Reading a nanobody interface on a SUKH-3 immunity protein, one swap at a time

The target is a SUKH-3 immunity protein of a toxin-antitoxin system, from Planctomycetia: MSLAFENGTSPAANFVRDSLAQCERGLQKSAALGVEALIRGELADVWDECSLAGWDGYNALPVTWDSLNLAEQFLRSLPLGSPLPSLGAEPDGHVTMEWGRRPRRRLSISFSPDGELHYAALTGPGRTCGSEPFLGEVPETIMRLIRQVA
The binder is a nanobody, and its starting sequence is: QVQLQESGGGLVQAGESLRLSCAASGGTFSNYAMGWFRQAPGKEREFVASINWSDGRTYAMDFVKGRFTISRDNSKNTLYLQMNSLKPEDTAVYYCAALRSLIVNKDEDFYDYWGQGTQVTVSS

A model of the two together, with the target as the first chain:
């Protein structure tokens, strides 16, 4: 079962499609091998499919290399054994990542080409959003959210 | 600092072969794609082929498939381009380049490091 690209739709609609289309990711022997497969598969697919203007069939901006490369470096900085996200893109040209399978426990990150990670999370009774610069390591705030929703 | 240095260019006749080398130094390359670009007189620089350093996977443009082979020697930190069945249209300055990514990118603007280039001239 593969993770699908998300384009041009609301987060709620994307969650429903993901849930219906997926089996849980199988056991992996190494998080490093899982991350490389994600980069070469899903992230490369985002580049191939979303790097042209209008890729969503409307007026989407092309995904930029800087956003994609930021996402690649983020994935490489995930601690071993971390839950892996699903990948997609938004009409603003940002790569996105999503964790969580439950409607009220979700994390979404948008990768800005200027080096900012824009996140939004539902943590059950609460929600939070913000931004963090990426400085070579996953910010602690984001790691806490990944653990809460995954 | 990563440094790249090409060698092996020269003048050859059409149909002959030539092997270009690119010595890489000043860093580790496990997260890099290494590639070759070329620029013919009066034309824009164009992507030729690349190889992911860690696993050896390659990508080459259709106009050179079957004739050019990209490879690397991890122990020498050296990238190669074997060029067979050369045509006058292959005449160009050939550049070695490096990009910190496992994803193929054909756009020269995103490559982090460049060699100075080596001239290949194919006479008819």
């Amino acid at each position: 079962m593969s993770l699908a690209f998300e384009n041009g739709t609301s987060p709620a609609a994307n969650f429903v499609r993901d849930s219906l289309a997926q089996c849980e990711r199988g056991l992996q022997k190494s998080a490093a091998l899982g991350v490389e497969a994600l980069i070469r598969g899903e992230l490369a697919d985002v580049w191939d499919e979303c790097s042209l203007a209008g890729w969503d069939g409307y007026n989407a901006l092309p995904v930029t290399w800087d956003s994609l490369n930021l996402a690649e470096q983020f994935l490489r900085s995930l601690p071993l054994g971390s839950p892996l996200p699903s990948l997609g893109a938004e009409p603003d040209g940002h790569v996105t990542m999503e964790w969580g399978r439950r409607p009220r426990r979700r994390l979404s990150i948008s990768f800005s080409p200027d080096g900012e990670l824009h996140y939004a999370a539902l943590t059950g009774p609460g929600r939070t959003c913000g931004s963090e610069p990426f400085l070579g390591e996953v910010p602690e705030t984001i790691m806490r959210l990944i653990r809460q929703v995954a | 600092q990563v440094q790249l240095q090409e060698s092996g260019g020269g003048l050859v006749q059409a149909g002959e072969s030539l092997r270009l080398s690119c010595a890489a130094s000043g860093g580790t390359f496990s997260n890099y794609a290494m590639g070759w670009f070329r620029q013919a007189p009066g034309k824009e620089r164009e992507f030729v082929a690349s190889i992911n350093w860690s696993d050896g996977r390659t990508y080459a443009m259709d106009f050179v498939k079957g004739r050019f082979t990209i490879s690397r020697d991890n122990s020498k930190n050296t990238l190669y381009l074997q060029m067979n069945s050369l045509k006058p249209e292959d005449t160009a300055v050939y550049y070695c380049a490096a990009l910190r990514s496992l994803i193929v990118n054909k756009d020269e603007d995103f490559y982090d490091y460049w060699g100075q280039g080596t001239q290949v001239t194919v006479s008819s």

The binder sits on a helical face of the target. At the centre is a greasy patch made of Ile39, Leu43, Ala44, Trp47, Trp65 and Leu68. Around it lie charged residues: Glu36, Arg40, Asp66, Glu72 and Arg76. In the starting design, CDR3 does most of the work. Its Ile103 sits in the greasy patch, Leu102 lies beside it over Ile39 and Arg40, and Leu99, Ser101, Asn105 and Phe110 all rest against Trp65. Asn31 in CDR1 hydrogen-bonds to Arg76, and Asp55 in CDR2 forms a salt bridge with Arg40. Binder residues are numbered straight along the chain, not by an antibody scheme. The structures and the verdicts on binding are all computed; none is a laboratory measurement. Each candidate changes the running best, which is replaced only when a candidate is predicted to beat it.

How does N52D + D55S + R100Y change binding to the target? In the start, Asp55 holds Arg40 through a salt bridge, Asn52 only grazes that arginine, and Arg100 in CDR3 lies loosely near Asn69 and Gln73. The three swaps together are predicted to boost binding, and this candidate becomes the running best. Asp52 now makes the salt bridge with Arg40, Ser54 adds a hydrogen bond to it, and Tyr100 rests on Gln73. The acid has in effect moved from 55 to 52, but the swaps came together, so none can claim the gain.

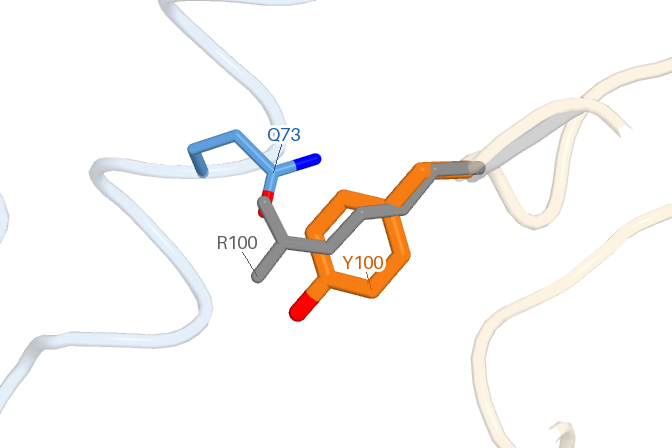
Close-up of R100Y with target residue Gln73; the old side chain is gray, the new one orange and the target blue. Only one of the repeated predictions is pictured each time, with dashes for its possible hydrogen bonds; the text follows the consensus of the predictions, so the two can differ.

Does the N105Q candidate gain or lose affinity for the target? Asn105, in CDR3, lies against Trp65. The prediction is a large loss of affinity, so the running best stays. The model finds no pose it can trust, which leaves no new contacts to read. Gln keeps the amide but is longer, so the extra length may be what this spot cannot take.

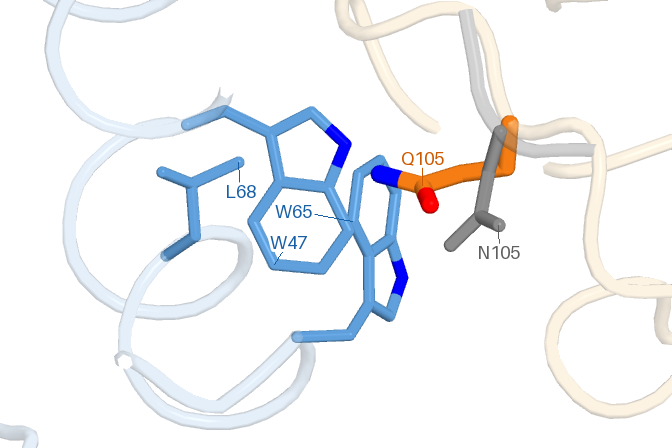
Close-up of N105Q, laid onto the earlier design's pose, with target residues Trp47, Trp65 and Leu68.

Is S55Y + Y100T favourable to binding or not? Ser55 makes only slight contact with Arg40, while Tyr100 covers Gln73. The pair is strongly disfavoured in the prediction, and the running best is kept. No dependable pose emerges. One swap adds bulk in CDR2 and the other removes an aromatic ring from CDR3, and nothing here separates their effects.

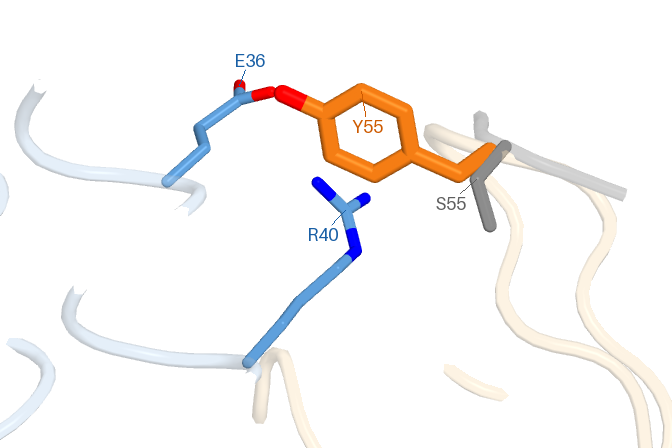
Close-up of S55Y, laid onto the earlier design's pose, with target residues Glu36 and Arg40.

Where does D52L + Y100R + N105G stand relative to the running best? Asp52 carries the salt bridge to Arg40, Tyr100 rests on Gln73, and Asn105 touches Trp65. The candidate is predicted to fall far behind, and it is dropped. Its pose is unreliable too. Leu52 cannot pair with Arg40's charge, which probably hurts, but the shares of the three swaps remain unknown.

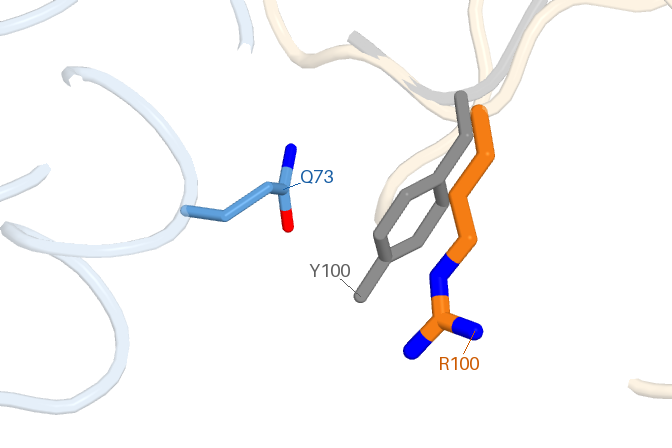
Close-up of Y100R, laid onto the earlier design's pose, with target residue Gln73.

If we introduce F110M, should we expect the binder to improve? Phe110 sits near the end of CDR3, with its ring against Trp65. No: a steep decline is expected, and the running best holds its place. The model offers no trustworthy pose. Met is greasy but not aromatic, so the loss of a ring facing Trp65 may be part of the reason.

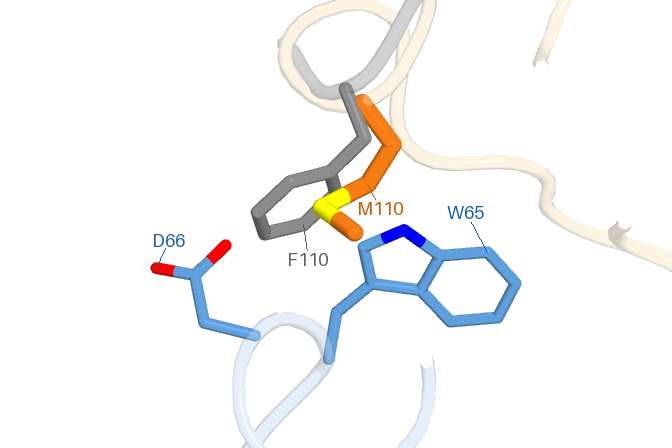
Close-up of F110M, laid onto the earlier design's pose, with target residues Trp65 and Asp66.

How does R57S change binding? Arg57, in CDR2, is close to the target's Arg40, and both are positively charged. Predicted binding stays about as it is, so the running best does not change. Ser57 has no lasting contact with the target. Arg57 probably contributes little here, as its nearest neighbour carries the same charge.

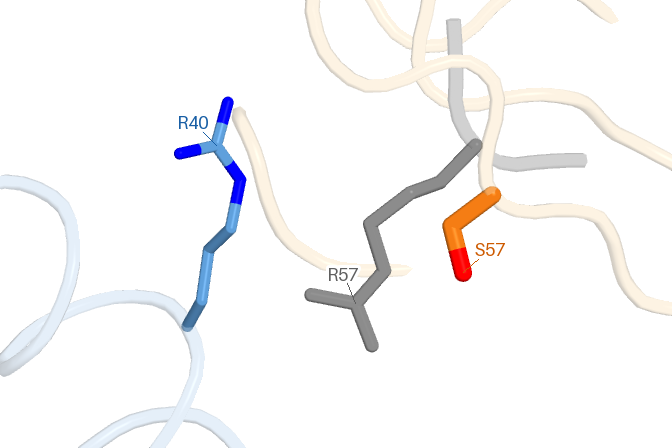
Close-up of R57S with target residue Arg40.

Does I103L gain or lose affinity? Ile103 is the CDR3 residue in the middle of the greasy patch, touching Ile39, Leu43, Ala44, Trp47, Trp65 and Leu68. The candidate is predicted to gain affinity, and it becomes the running best. Leu103 keeps all of those neighbours except Trp47. The contact list does not grow, so it doesn't explain the gain; a better fit of the differently branched side chain is only a guess.

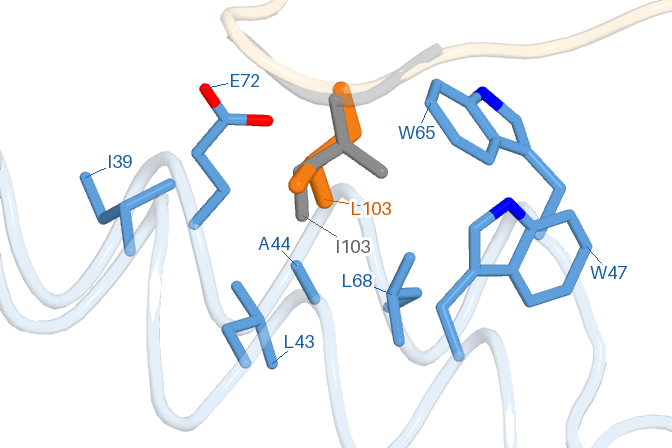
Close-up of I103L with target residues Ile39, Leu43, Ala44, Trp47, Trp65, Leu68 and Glu72.

Does D109Y favour binding or disfavour it? Asp109, late in CDR3, has no steady contact with the target. Neither, it seems: the prediction is about level, and the running best remains. Tyr109 finds no steady contact either, which fits the flat result.

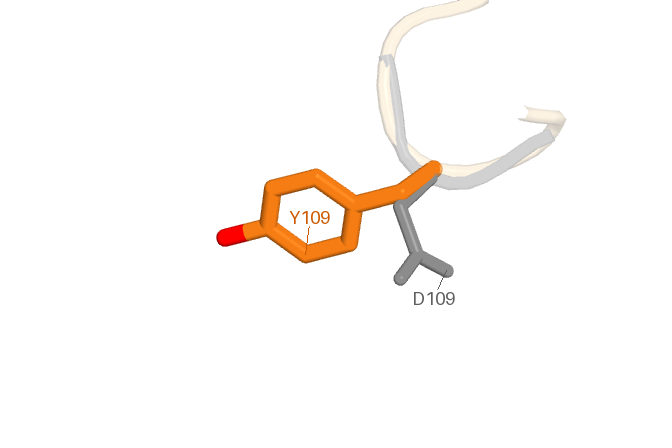
Close-up of D109Y, with no target residue close enough to be drawn.

Where does the L99M candidate stand relative to the running best? Leu99, at the start of CDR3, rests against Trp65. The candidate is predicted to land behind, and it is not kept. Met99 still rests against Trp65, so the contacts do not account for the drop.

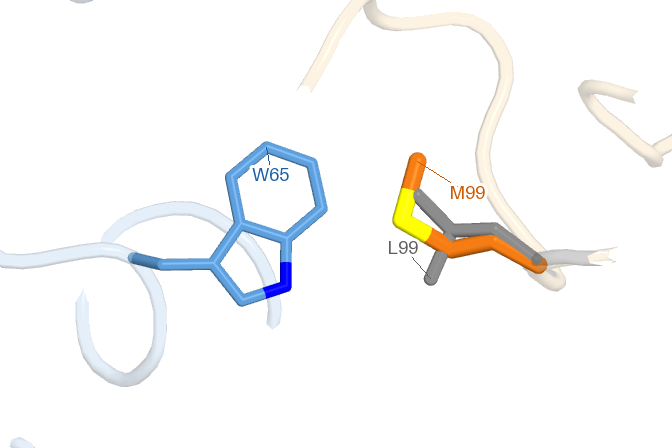
Close-up of L99M with target residue Trp65.

If we introduce D52A, should we expect an improvement? Asp52 is the CDR2 residue in the salt bridge with Arg40. No: the expected decline is large, and the running best stays put. The model cannot settle on a pose. Ala has no charge to offer Arg40, so losing the salt bridge is the likely cause, and this time no other swap clouds the reading.

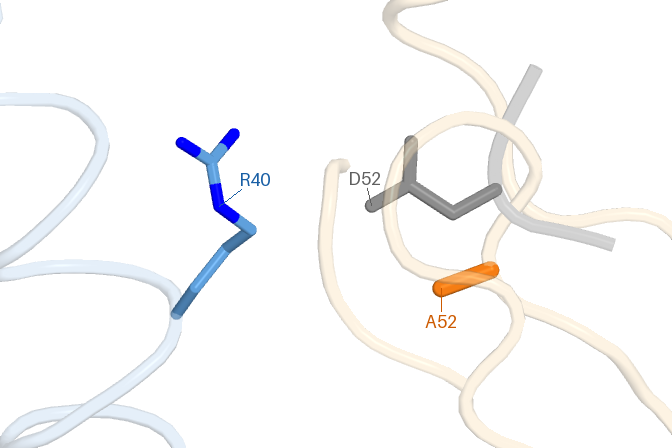
Close-up of D52A with target residue Arg40.

How does S55E + Y100T + L103F change binding? Ser55 grazes Arg40, Tyr100 covers Gln73, and Leu103 fills the greasy patch. Together the swaps are predicted to erode binding badly, and the running best is retained. The whole pose shifts. Phe103 still meets Ile39, Leu43, Ala44 and Leu68, but trades Trp65 for Glu72, while Glu55 and Thr100 hold nothing steadily. Arg57 gains a salt bridge with Asp48, yet Asp52 loses its own with Arg40 and Asn31 lets go of Arg76. Those losses probably outweigh the gain, though no single swap can be blamed.

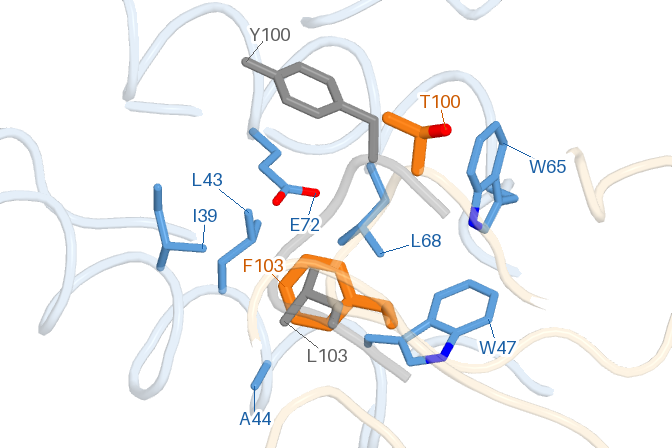
Close-up of L103F and Y100T with target residues Ile39, Leu43, Ala44, Trp47, Trp65, Leu68 and Glu72.

Does the F110L candidate gain or lose affinity? The residue replaced is again Phe110, whose ring lies on Trp65. A heavy loss is predicted, and the running best stands. No pose is reliable. Leu, like Met, is greasy without being aromatic, so the same tentative reading applies.

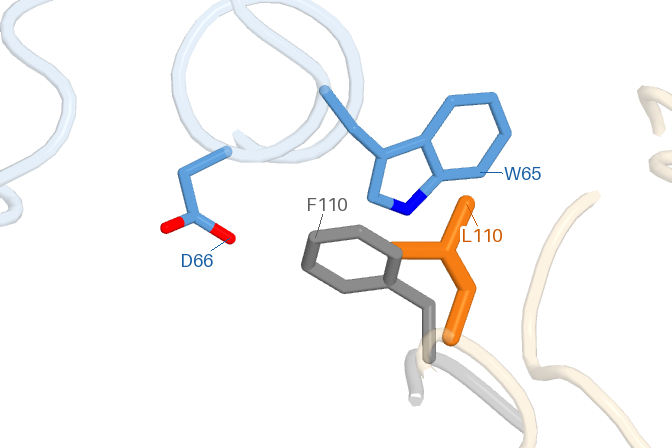
Close-up of F110L with target residues Trp65 and Asp66.

Is D107T + D109Y favourable or not? Neither Asp107 nor Asp109, both in CDR3, steadily touches the target. The pair is strongly disfavoured in the prediction, and the running best survives. The pose is lost as well. D109Y alone was about neutral, so suspicion falls on D107T or on the combination. With no target contact at 107 to lose, the contacts leave the cause open.

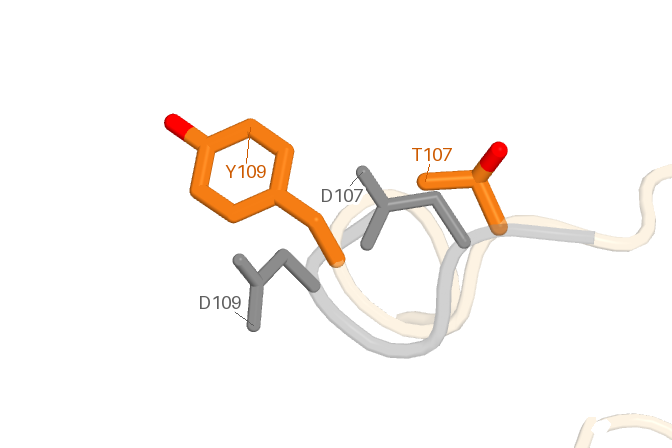
Close-up of D109Y and D107T, laid onto the earlier design's pose, with no target residue close enough to be drawn.

Where does the L102I candidate stand? Leu102, in CDR3, spreads over Glu36, Ile39, Arg40 and Arg76, and its backbone hydrogen-bonds to Glu72. It is predicted to be far behind the running best, which is kept. Ile102 retains the backbone bond but touches only Ile39 and Arg40. Nearby, Val104 loses its backbone hydrogen bond to Trp47, and Asp52 comes close to Glu36, a like charge. Ser55 and Tyr100 each pick up a hydrogen bond, to Arg40 and Asn69, while Ser54 loses its own. The reduced coverage by residue 102 is a plausible reason for the fall.

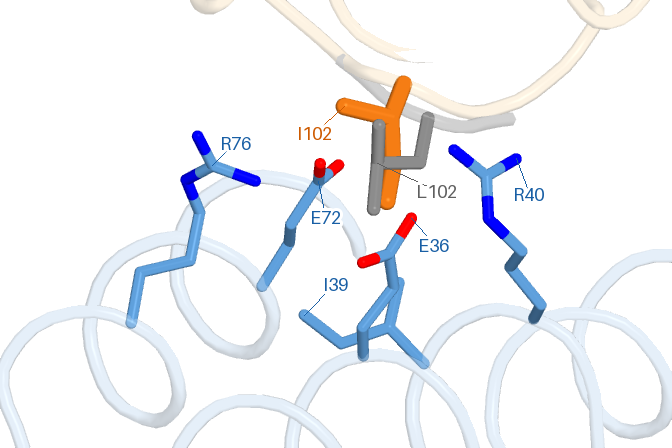
Close-up of L102I with target residues Glu36, Ile39, Arg40, Glu72 and Arg76.

If we introduce V104I + N105Q, should we expect the binder to improve? Val104 gives a backbone hydrogen bond to Trp47, and Asn105 lies against Trp65. No: a sharp decline is expected, and the running best is unchanged. No firm pose appears. N105Q already did great harm alone, so it may explain this result too, and the effect of V104I stays hidden.

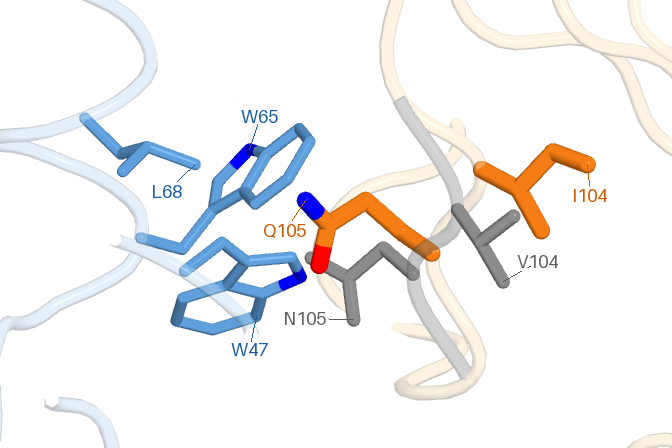
Close-up of N105Q and V104I, laid onto the earlier design's pose, with target residues Trp47, Trp65 and Leu68.

How does D109Y + F110G change binding? Asp109 touches nothing steadily, and Phe110 holds its ring against Trp65. The pair is predicted to boost binding, and it becomes the running best. Tyr109 now lies against Trp65 and Asp66 and hydrogen-bonds to Asp66, while Gly110 has only slight contact with Trp65. It looks as if the aromatic role has passed from 110 to 109. D109Y alone did nothing notable, so the benefit seems to need the new residue at 110 as well.

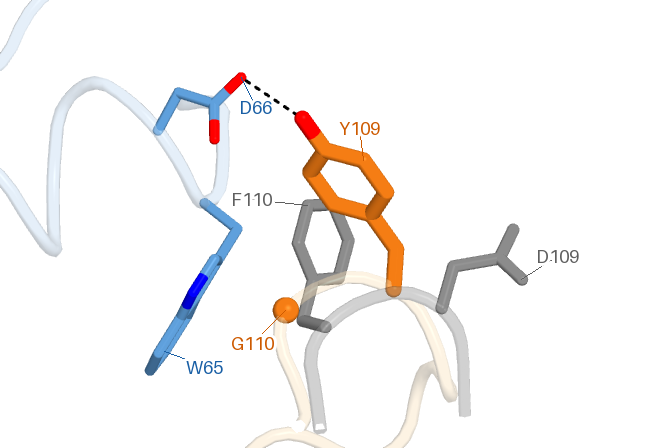
Close-up of D109Y and F110G with target residues Trp65 and Asp66.

Does the Y100W + N105V candidate gain or lose affinity? Tyr100 rests on Gln73, and Asn105 on Trp65. A large loss is predicted, and the running best carries on. The model has no pose to trust. Val105 lacks the polar amide of Asn, which may matter, but the larger ring at 100 was changed at the same time.

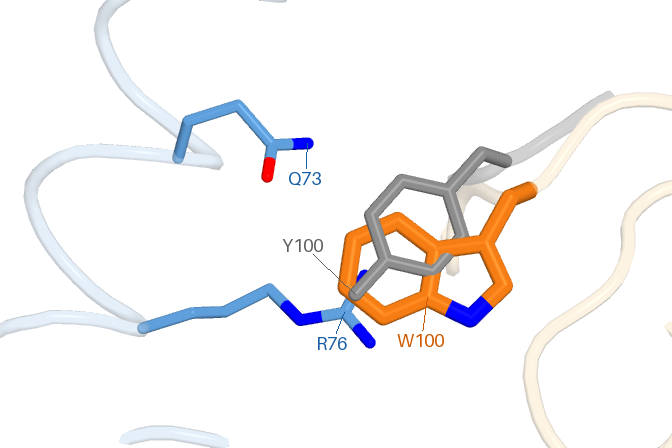
Close-up of Y100W with target residues Gln73 and Arg76.

Does Y100D favour binding or disfavour it? Tyr100 covers Gln73, with the positively charged Arg76 close by. The swap is favoured in the prediction, and the candidate becomes the running best. Asp100 forms a salt bridge with Arg76, and its backbone hydrogen-bonds to Gln73. Asn31 gives up its hydrogen bond to Arg76, and Arg57 again sits near Arg40. Opposite charges meeting at Arg76 are the likely source of the gain.

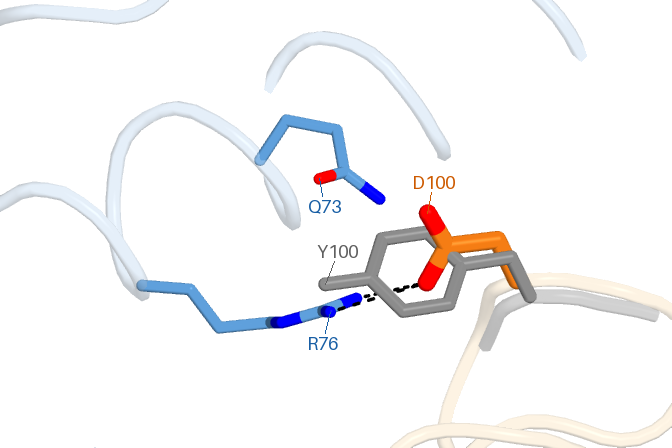
Close-up of Y100D with target residues Gln73 and Arg76.

That candidate is the overall best, predicted to bind far better than the start. It carries N52D, D55S, R100D, I103L, D109Y and F110G: QVQLQESGGGLVQAGESLRLSCAASGGTFSNYAMGWFRQAPGKEREFVASIDWSSGRTYAMDFVKGRFTISRDNSKNTLYLQMNSLKPEDTAVYYCAALDSLLVNKDEYGYDYWGQGTQVTVSS

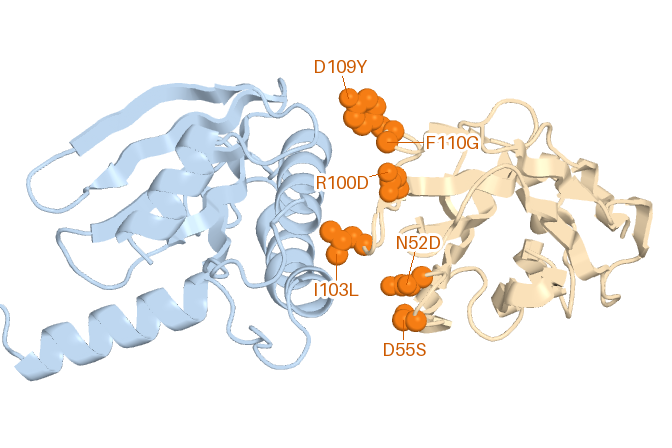
The whole final complex, with the target pale blue, the binder pale orange, and the side chains that differ from the start shown as orange spheres.

What does this target want from a binder? The predictions favor a greasy CDR3 core flanked by well-placed acids. At 103, Leu is preferred to Ile in the patch around Leu43; Phe appeared only in a losing trio. At 102, Leu suits the surface between Ile39 and Arg40 better than Ile, and at 99, Leu is preferred to Met against Trp65.

The target's arginines call for negative charge. Asp52 pairs with Arg40, and removing it alone is costly. Asp100 pairs with Arg76; Tyr also served at 100, while Thr, Arg and Trp there appeared only in losing combinations.

Trp65 seems to want an aromatic partner. Phe110 can supply it, and so can Tyr109 when Gly is at 110, but Met or Leu at 110 is best avoided while Asp109 is in place. Keep Asn at 105: Gln fails there alone, and Gly and Val fail in company. Small Ser at 55 is a safe choice, since Tyr and Glu there appeared only in losing groups. Position 57 tolerates Ser, so it may be a freer place to vary. Treat 107 with caution, even though it makes no steady contact with the target.